Student: The target is a T9SS type A sorting domain-containing protein from Phaeodactylibacter sp.

Target sequence: MNTAMKKFIQLAIVFFSVTSWVAANDYLPSITLKNIPAEKKFSLVIEGLKETAEIRLADIDGQVLLSQDTEGQKDFAKIFNLSQLPGGEYFLTVRTSLRETVQPVTLTDTEVLVNTEKKREFYSPVIQVKKEYVDVSLFNGRIGTVTVRILGANNEEVFREKLENVLVVEKRYRLDQLPWGTYTMQVATPANTYYKTFDVR

Starting minibinder: MEYELTEEEVKAAVKVIFLAQEGERAERVEVDFEQDEDGDVYIEAEVYYEDKVLEADLIFRREGGIRYLEDIEIARK

Backbone model:
């Protein structure tokens, strides 16, 4: 398809898509953080949730200072008060089944600075354990290296695979050749490591 | 080029996104898509489940060598 034809098709798709979507639902939640001027506070507003989201606030060392969820609410709002914390950088994380949004905030002597251009989004793998196999599915977006490991007793590594800069991970790992026992699948992404424990019998 | 997506890559990405969003693996995905000169991808998808079909418009935004899901809008067919 040449460049002129691609542009023509893109224009038609965009026009049709806009027309079609006037009556459609948006499945991605809106996540907004705003400082409260001259206070050591910020507001978090999440709109359009389809599922319970997990909210965490952590310091630069990764220590979780607050953890809660949205309790199934479609719209969630909360004011975070950081007045009892030392100045420095903190990370607000909102996690859904699809992705984890990480928003850095900086606490000064007088206020919170919300640095919206430093927001990052990382996707969560879906790990599905069946009797004879485990499936790993991830929209990675080419964000970096994904490492899949299967660990047995005493964290002995039974299997390892690295996937570099892939758009999508779609892998099936067979379990029927493993000895009976308890195993852990570890999926490490650039942002986080995910674990799923399962039994082979 | 490393920024151009194939139909198979787009279908695979849509299928995984919907697995995460819906909790259920689609049986089949059909797509019609365009990639603009900036590398953003605009997708019209039909996502087939055993007892329903979802129509979706998706936008993959390119930022450097990375693509992320900028927007998704879904309607039941």
């Amino acid at each position: 398809m040449n460049t002129a034809m691609k542009k023509f098709i893109q224009l038609a798709i965009v026009f049709f898509s806009v027309t079609s979507w006037v009556a459609a639902n948006d499945y991605l939640p809106s996540i907004t953080l705003k400082n409260i001027p001259a206070e050591k506070k910020f507001s978090l507003v999440i709109e359009g949730l389809k599922e319970t989201a997990e909210i965490r606030l952590a310091d630069i060392d990764g220590q979780v200072l607050l953890s809660q969820d949205t309790e199934g609410q479609k719209d969630f709002a909360k004011i975070f008060n950081l007045s009892q914390l030392p100045g420095g950088e903190y990370f607000l994380t909102v996690r859904t089944s699809l992705r984890e949004t990480v928003q850095p905030v900086t606490l000064t002597d007088t206020e919170v600075l919300v640095n919206t251009e430093k927001k990052r989004e990382f996707y969560s793998p879906v790990i599905q354990v069946k009797k004879e196999y485990v499936d790993v599915s991830l929209f990675n977006g080419r964000i970096g290296t994904v490492t899949v490991r299967i660990l047995g007793a005493n964290n002995e590594e039974v299997f390892r695979e690295k996937l570099e800069n892939v758009l999508v991970v779609e892998k099936r790992y067979r379990l029927d050749q493993l000895p009976w026992g308890t195993y852990t699948m570890q999926v490490a992404t650039p942002a986080n490591t995910y674990y799923k424990t399962f039994d082979v019998r | 080029m490393e920024y151009e997506l194939t139909e198979e890559e787009v279908k695979a990405a849509v299928k995984v996104i919907f697995l995460a969003q819906e909790g259920e693996r689609a049986e089949r995905v059909e797509v019609d898509f365009e990639q603009d000169e900036d590398g953003d991808v605009y997708i019209e998808a039909e996502v087939y489940y055993e007892d329903k079909v979802l129509e979706a418009d998706l936008i993959f935004r390119r930022e450097g060598g990375i693509r992320y899901l900028e927007d998704i809008e879904i309607a039941r067919k």

Tutor: All the structures and outcomes we discuss are computed predictions, and none is a laboratory measurement.

Student: The first design changes the binder's glutamate 4 to arginine, leucine 5 to phenylalanine, alanine 13 to arginine and leucine 69 to phenylalanine. What happens?

Tutor: It ranks far worse, so the start remains the current lead. Originally, binder Leu5, Ala13 and Leu69 rest against target Leu167, Phe139 and Tyr123, respectively. Larger side chains may crowd these spots, but the mutant has no reliable placement to confirm that.

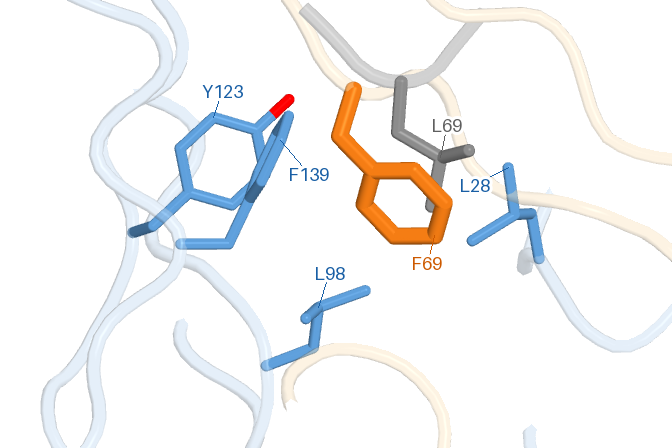
Leucine 69 to phenylalanine, overlaid on the earlier pose near target Tyr123 and Phe139, with the old side chain gray, the new orange and target residues blue. Only one of the repeated predictions is pictured each time, with dashes for its possible hydrogen bonds; a bond that most other predictions lack is treated as absent in the text.

Student: What about alanine 20 to threonine with tyrosine 42 to alanine?

Tutor: That pair is predicted to impair binding. Helix position 20 still meets target Leu98, and Ala42, in the second strand, now meets target Ile9. However, the binder shifts and its Gln21 leaves target Leu98. Either mutation could be responsible.

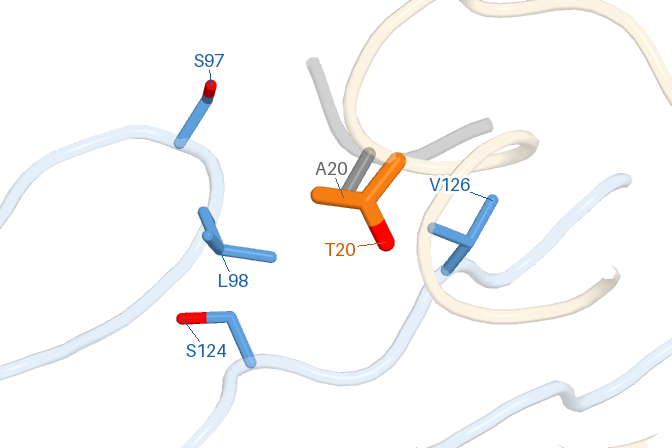
Alanine 20 to threonine, beside target Ser97, Leu98 and Val126.

Student: And glutamate 9 to leucine, leucine 19 to aspartate, aspartate 57 to proline and glutamate 73 to aspartate?

Tutor: The design ranks far worse, with no dependable pose. Leucine cannot keep binder Glu9's salt bridge to target Arg142, and Asp19 puts charge where leucine covered target Val126. Proline may also disrupt the binder's third strand, since it lacks a backbone hydrogen bond donor.

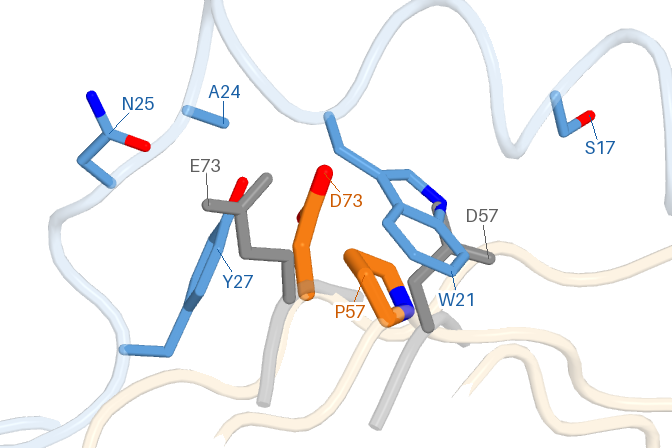
Aspartate 57 to proline and glutamate 73 to aspartate, with target Trp21, Asn25 and Tyr27.

Student: How do alanine 20 to glutamate, glutamate 22 to glutamine, glutamate 34 to leucine and arginine 67 to leucine fare?

Tutor: They are predicted to impair binding severely. Binder Leu67 keeps the backbone hydrogen bond to target Gly141 and reaches target Leu167, but the binder moves, and its Leu5, Gln21 and Glu44 lose their packing. One plausible cost is the charge of binder Glu20 against the target's hydrophobic Leu98.

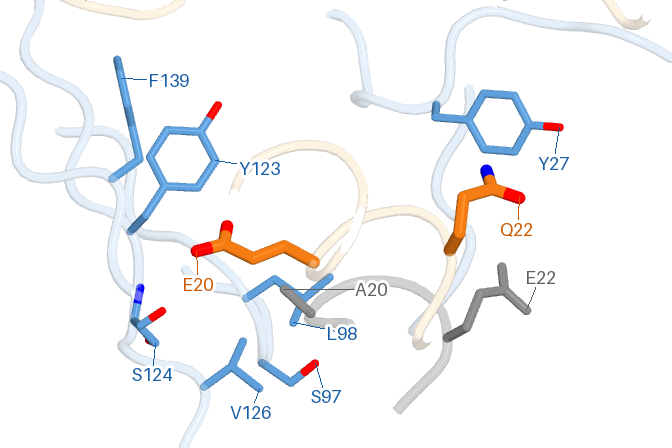
Alanine 20 to glutamate and glutamate 22 to glutamine, with target Tyr27 and Leu98.

Student: What comes of valine 16 to histidine with glutamate 73 to methionine?

Tutor: It ranks far worse. Val16, on the binder's helix, nestles among target Ser137, Leu138, Phe139, Val168 and Glu170. Histidine adds hydrogen bonds but gives up the last two residues, and binder Ile17 comes off target Phe139. Met73 only grazes the target, so I suspect the ring is too bulky.

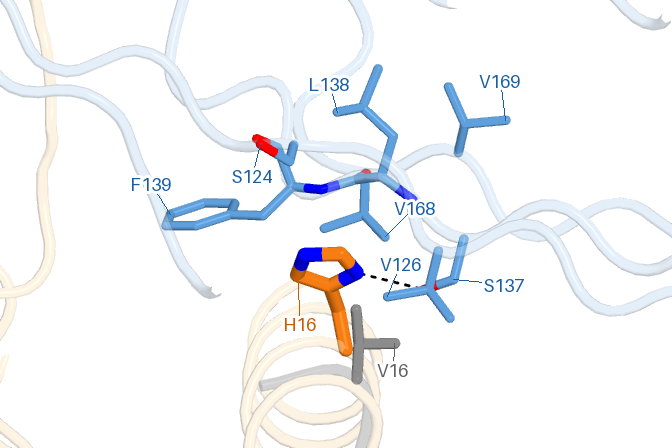
Valine 16 to histidine, among target Ser137, Leu138, Phe139 and Val168.

Student: And alanine 56 to isoleucine with aspartate 71 to asparagine?

Tutor: The ranking is essentially unchanged, and the start stays the current lead. Neither strand position holds the target before, and afterwards binder Asn71 merely brushes target Tyr27 and Leu28.

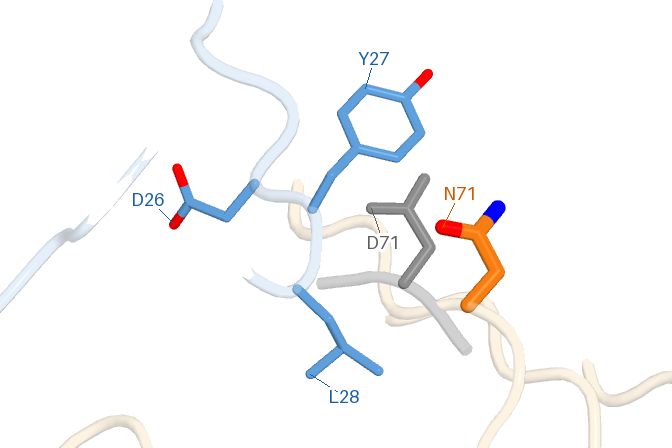
Aspartate 71 to asparagine, near target Asp26, Tyr27 and Leu28.

Student: What about valine 16 to threonine with arginine 67 to tyrosine?

Tutor: This is predicted to improve binding, and it becomes the current lead. Threonine is about valine's size and retains most of its packing. On the binder's fourth strand, Tyr67 keeps the backbone bond to target Gly141 and adds packing against target Gly141, Arg142 and Leu167. As the pose adjusts, binder Glu73 gains hydrogen bonds to target Asn25 and Tyr27. The added aromatic surface may help, though neither mutation is tested alone.

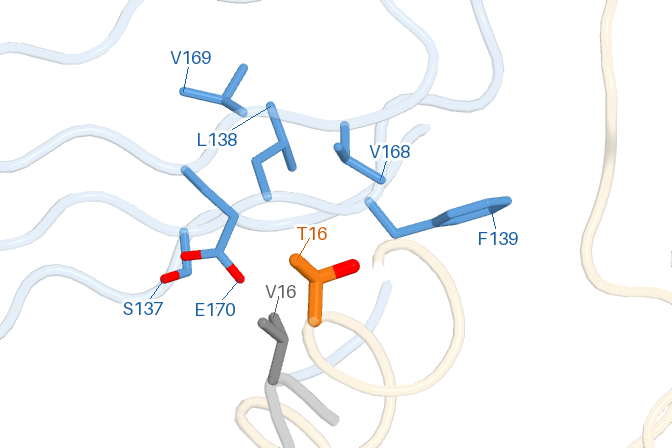
Valine 16 to threonine, among target Leu138, Phe139, Val168 and Glu170.

Student: Building on that, what do alanine 13 to valine and glutamate 70 to asparagine do?

Tutor: They rank worse and are dropped. Binder Val13 keeps target Phe139 and adds target Leu167, while position 70 stays peripheral. But binder Glu9 loses its salt bridge, and binder Thr16 leaves target Val168 and Glu170. Perhaps the extra bulk nudges the helix out of place.

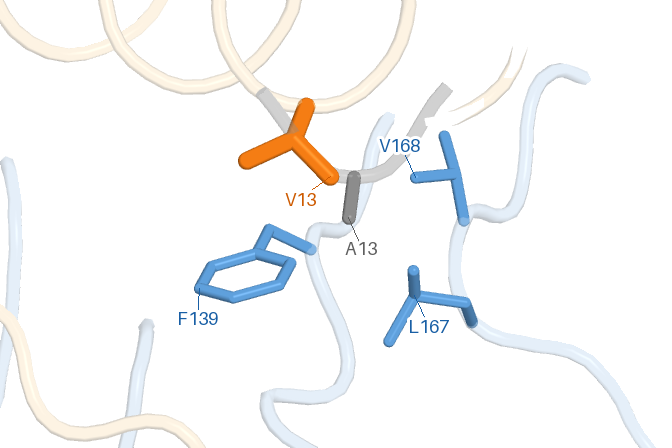
Alanine 13 to valine, beside target Phe139, Leu167 and Val168.

Student: How about leucine 19 to tyrosine with glutamate 22 to glutamine?

Tutor: These helix mutations are predicted to impair binding. Binder Tyr19 keeps leucine's contact with target Val126 and adds hydrogen bonds to target Gln128 and Asp135, while Gln22 finds no lasting partner. Elsewhere, binder Ala12 leaves target Val168, and binder Arg25 loses a hydrogen bond and approaches the like-charged target Arg172. Those costs may outweigh the gains.

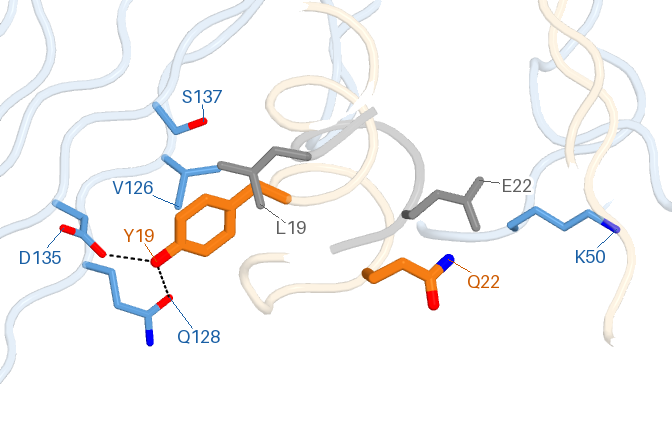
Leucine 19 to tyrosine and glutamate 22 to glutamine, with target Lys50, Val126, Gln128 and Asp135.

Student: And tyrosine 42 to threonine, leucine 69 to phenylalanine, glutamate 73 to arginine and alanine 75 to isoleucine?

Tutor: That ranks far worse than the current lead. Binder Phe69 keeps target Tyr123 but trades target Leu28 for Phe139 and loses a backbone hydrogen bond. Binder Arg73 forfeits glutamate's bonds to target Asn25 and Tyr27, lying against target Trp21 instead. Both changes plausibly loosen the fourth strand's hold.

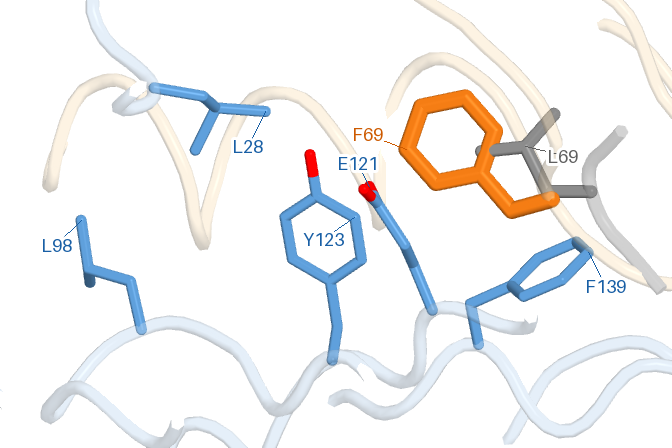
Leucine 69 to phenylalanine, among target Leu28, Tyr123 and Phe139.

Student: What follows from threonine 16 to alanine, aspartate 71 to phenylalanine, isoleucine 72 to leucine and alanine 75 to serine?

Tutor: Predicted binding stays about level, so the current lead stands. Binder Ala16 retains only target Phe139, while binder Leu72 adds packing and a backbone bond with target Tyr27. Positions 71 and 75 make little contact. The losses and gains may cancel.

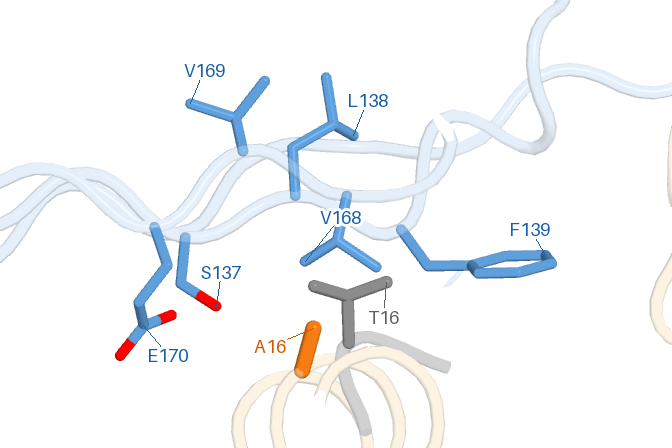
Threonine 16 to alanine, near target Leu138, Phe139 and Val168.

Student: How do leucine 19 to tyrosine, isoleucine 66 to asparagine, glutamate 70 to asparagine and aspartate 71 to serine fare?

Tutor: They rank better, and all four join the current lead. Binder Tyr19 extends beyond target Val126 to Ser137 and Gln128, hydrogen bonding with the latter. Binder Asn66 still meets target Ile143, while positions 70 and 71 shed negative charge at the interface's edge. In the shifted pose, binder Thr16 bonds to target Phe139's backbone, and binder Phe18 reaches target Tyr27. Tyr19 and Asn70 each appear earlier in designs that rank worse, so the combination seems to matter.

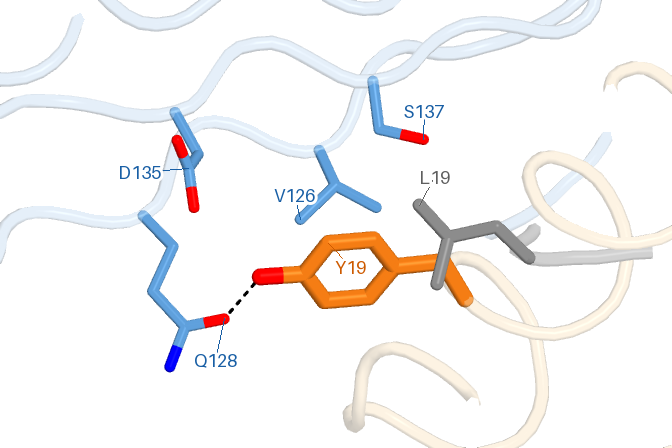
Leucine 19 to tyrosine, beside target Val126, Gln128 and Ser137.

Student: From there, what about leucine 5 to isoleucine with glutamate 44 to valine?

Tutor: The pair is predicted to impair binding. In a binder loop, Ile5 settles on target Leu167, which leucine only skims, and position 44 has no stable contact either way. Meanwhile binder Ala12 and Thr16 leave target Val168, and the threonine loses its bond to target Phe139. A local gain may again displace the helix.

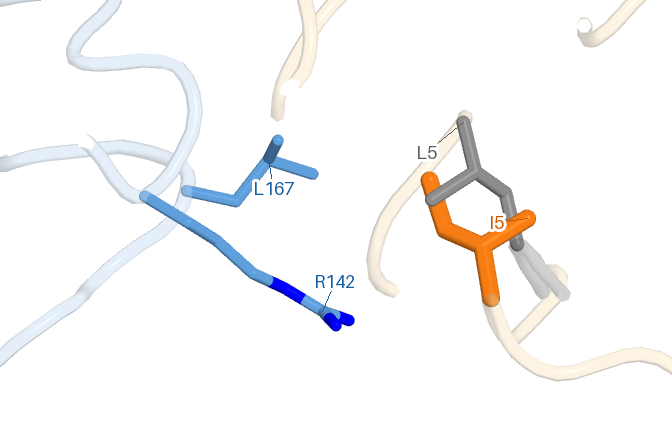
Leucine 5 to isoleucine, near target Arg142 and Leu167.

Student: And tyrosine 19 to arginine, glutamine 21 to leucine, glutamate 22 to phenylalanine and alanine 75 to serine?

Tutor: It is roughly a tie, so none is kept. Binder Arg19 preserves the hydrogen bond to target Gln128 and forms a salt bridge with target Asp135, but loses target Val126. Binder Leu21 and Phe22 lie against target Tyr27 without their predecessors' hydrogen bonds. These look like even trades.

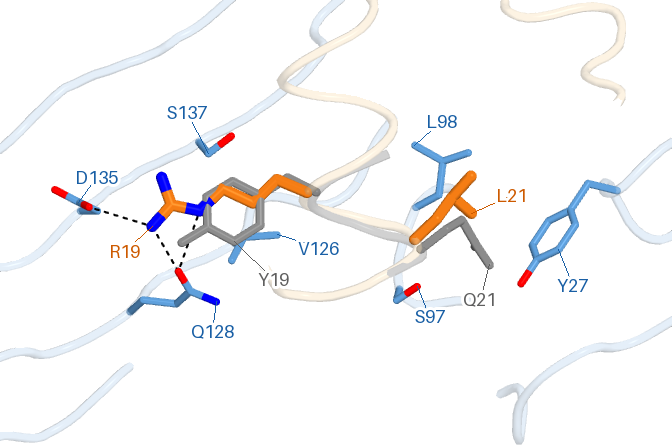
Tyrosine 19 to arginine and glutamine 21 to leucine, with target Tyr27, Leu98, Gln128 and Asp135.

Student: What about threonine 16 to arginine with isoleucine 17 to histidine?

Tutor: It ranks far worse, and its placement is uncertain. In the current lead, both binder residues press on target Phe139, and Ile17 also covers target Leu98. A long charged chain and a polar ring probably fit this snug, largely hydrophobic patch poorly.

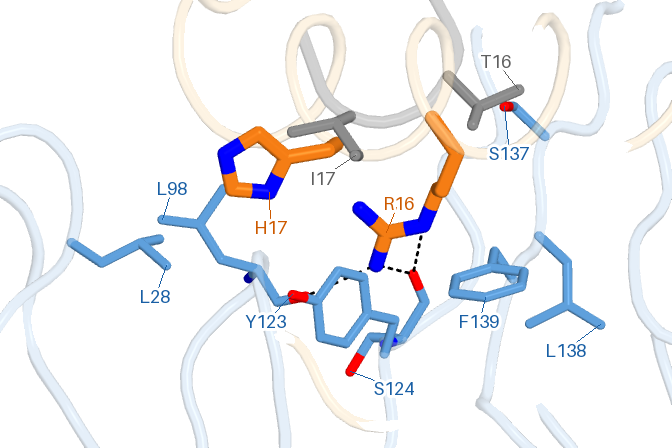
Threonine 16 to arginine and isoleucine 17 to histidine, with target Leu98, Leu138 and Phe139.

Student: Which design ranks best overall?

Tutor: The one combining valine 16 to threonine, leucine 19 to tyrosine, isoleucine 66 to asparagine, arginine 67 to tyrosine, glutamate 70 to asparagine and aspartate 71 to serine. It ranks far better than the start, with a confidently predicted interface.

Its sequence: MEYELTEEEVKAAVKTIFYAQEGERAERVEVDFEQDEDGDVYIEAEVYYEDKVLEADLIFRREGGNYYLNSIEIARK

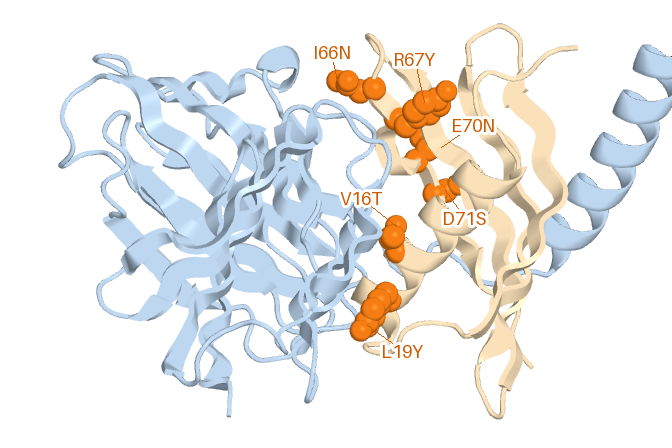
The final complex, with the target pale blue, the binder pale orange and side chains that differ from the start as orange spheres.

Student: So what does this target want from a binder?

Tutor: The predictions favor a helix seated closely over target Phe139, Val168 and Leu98. On the binder, that means small residues at 12, 13 and 20, a compact one such as threonine at 16, and hydrophobic isoleucine at 17. Position 19 accommodates tyrosine or arginine reaching target Gln128, depending on the accompanying mutations.

They also favor a fourth strand that combines backbone hydrogen bonds with packing: aromatic Tyr67 against target Gly141 and Leu167, leucine at 69 against target Tyr123, and aliphatic residues at 72 and 74 along target Tyr27. Neutral polar residues suit binder positions 70 and 71 in the best design.

Because the mutations come in groups, the warnings are inferences. The predictions disfavor extra bulk or charge at binder positions 13, 16 and 20, aspartate at 19, phenylalanine at 69, and new contacts that come at the price of pulling the helix off target Val168.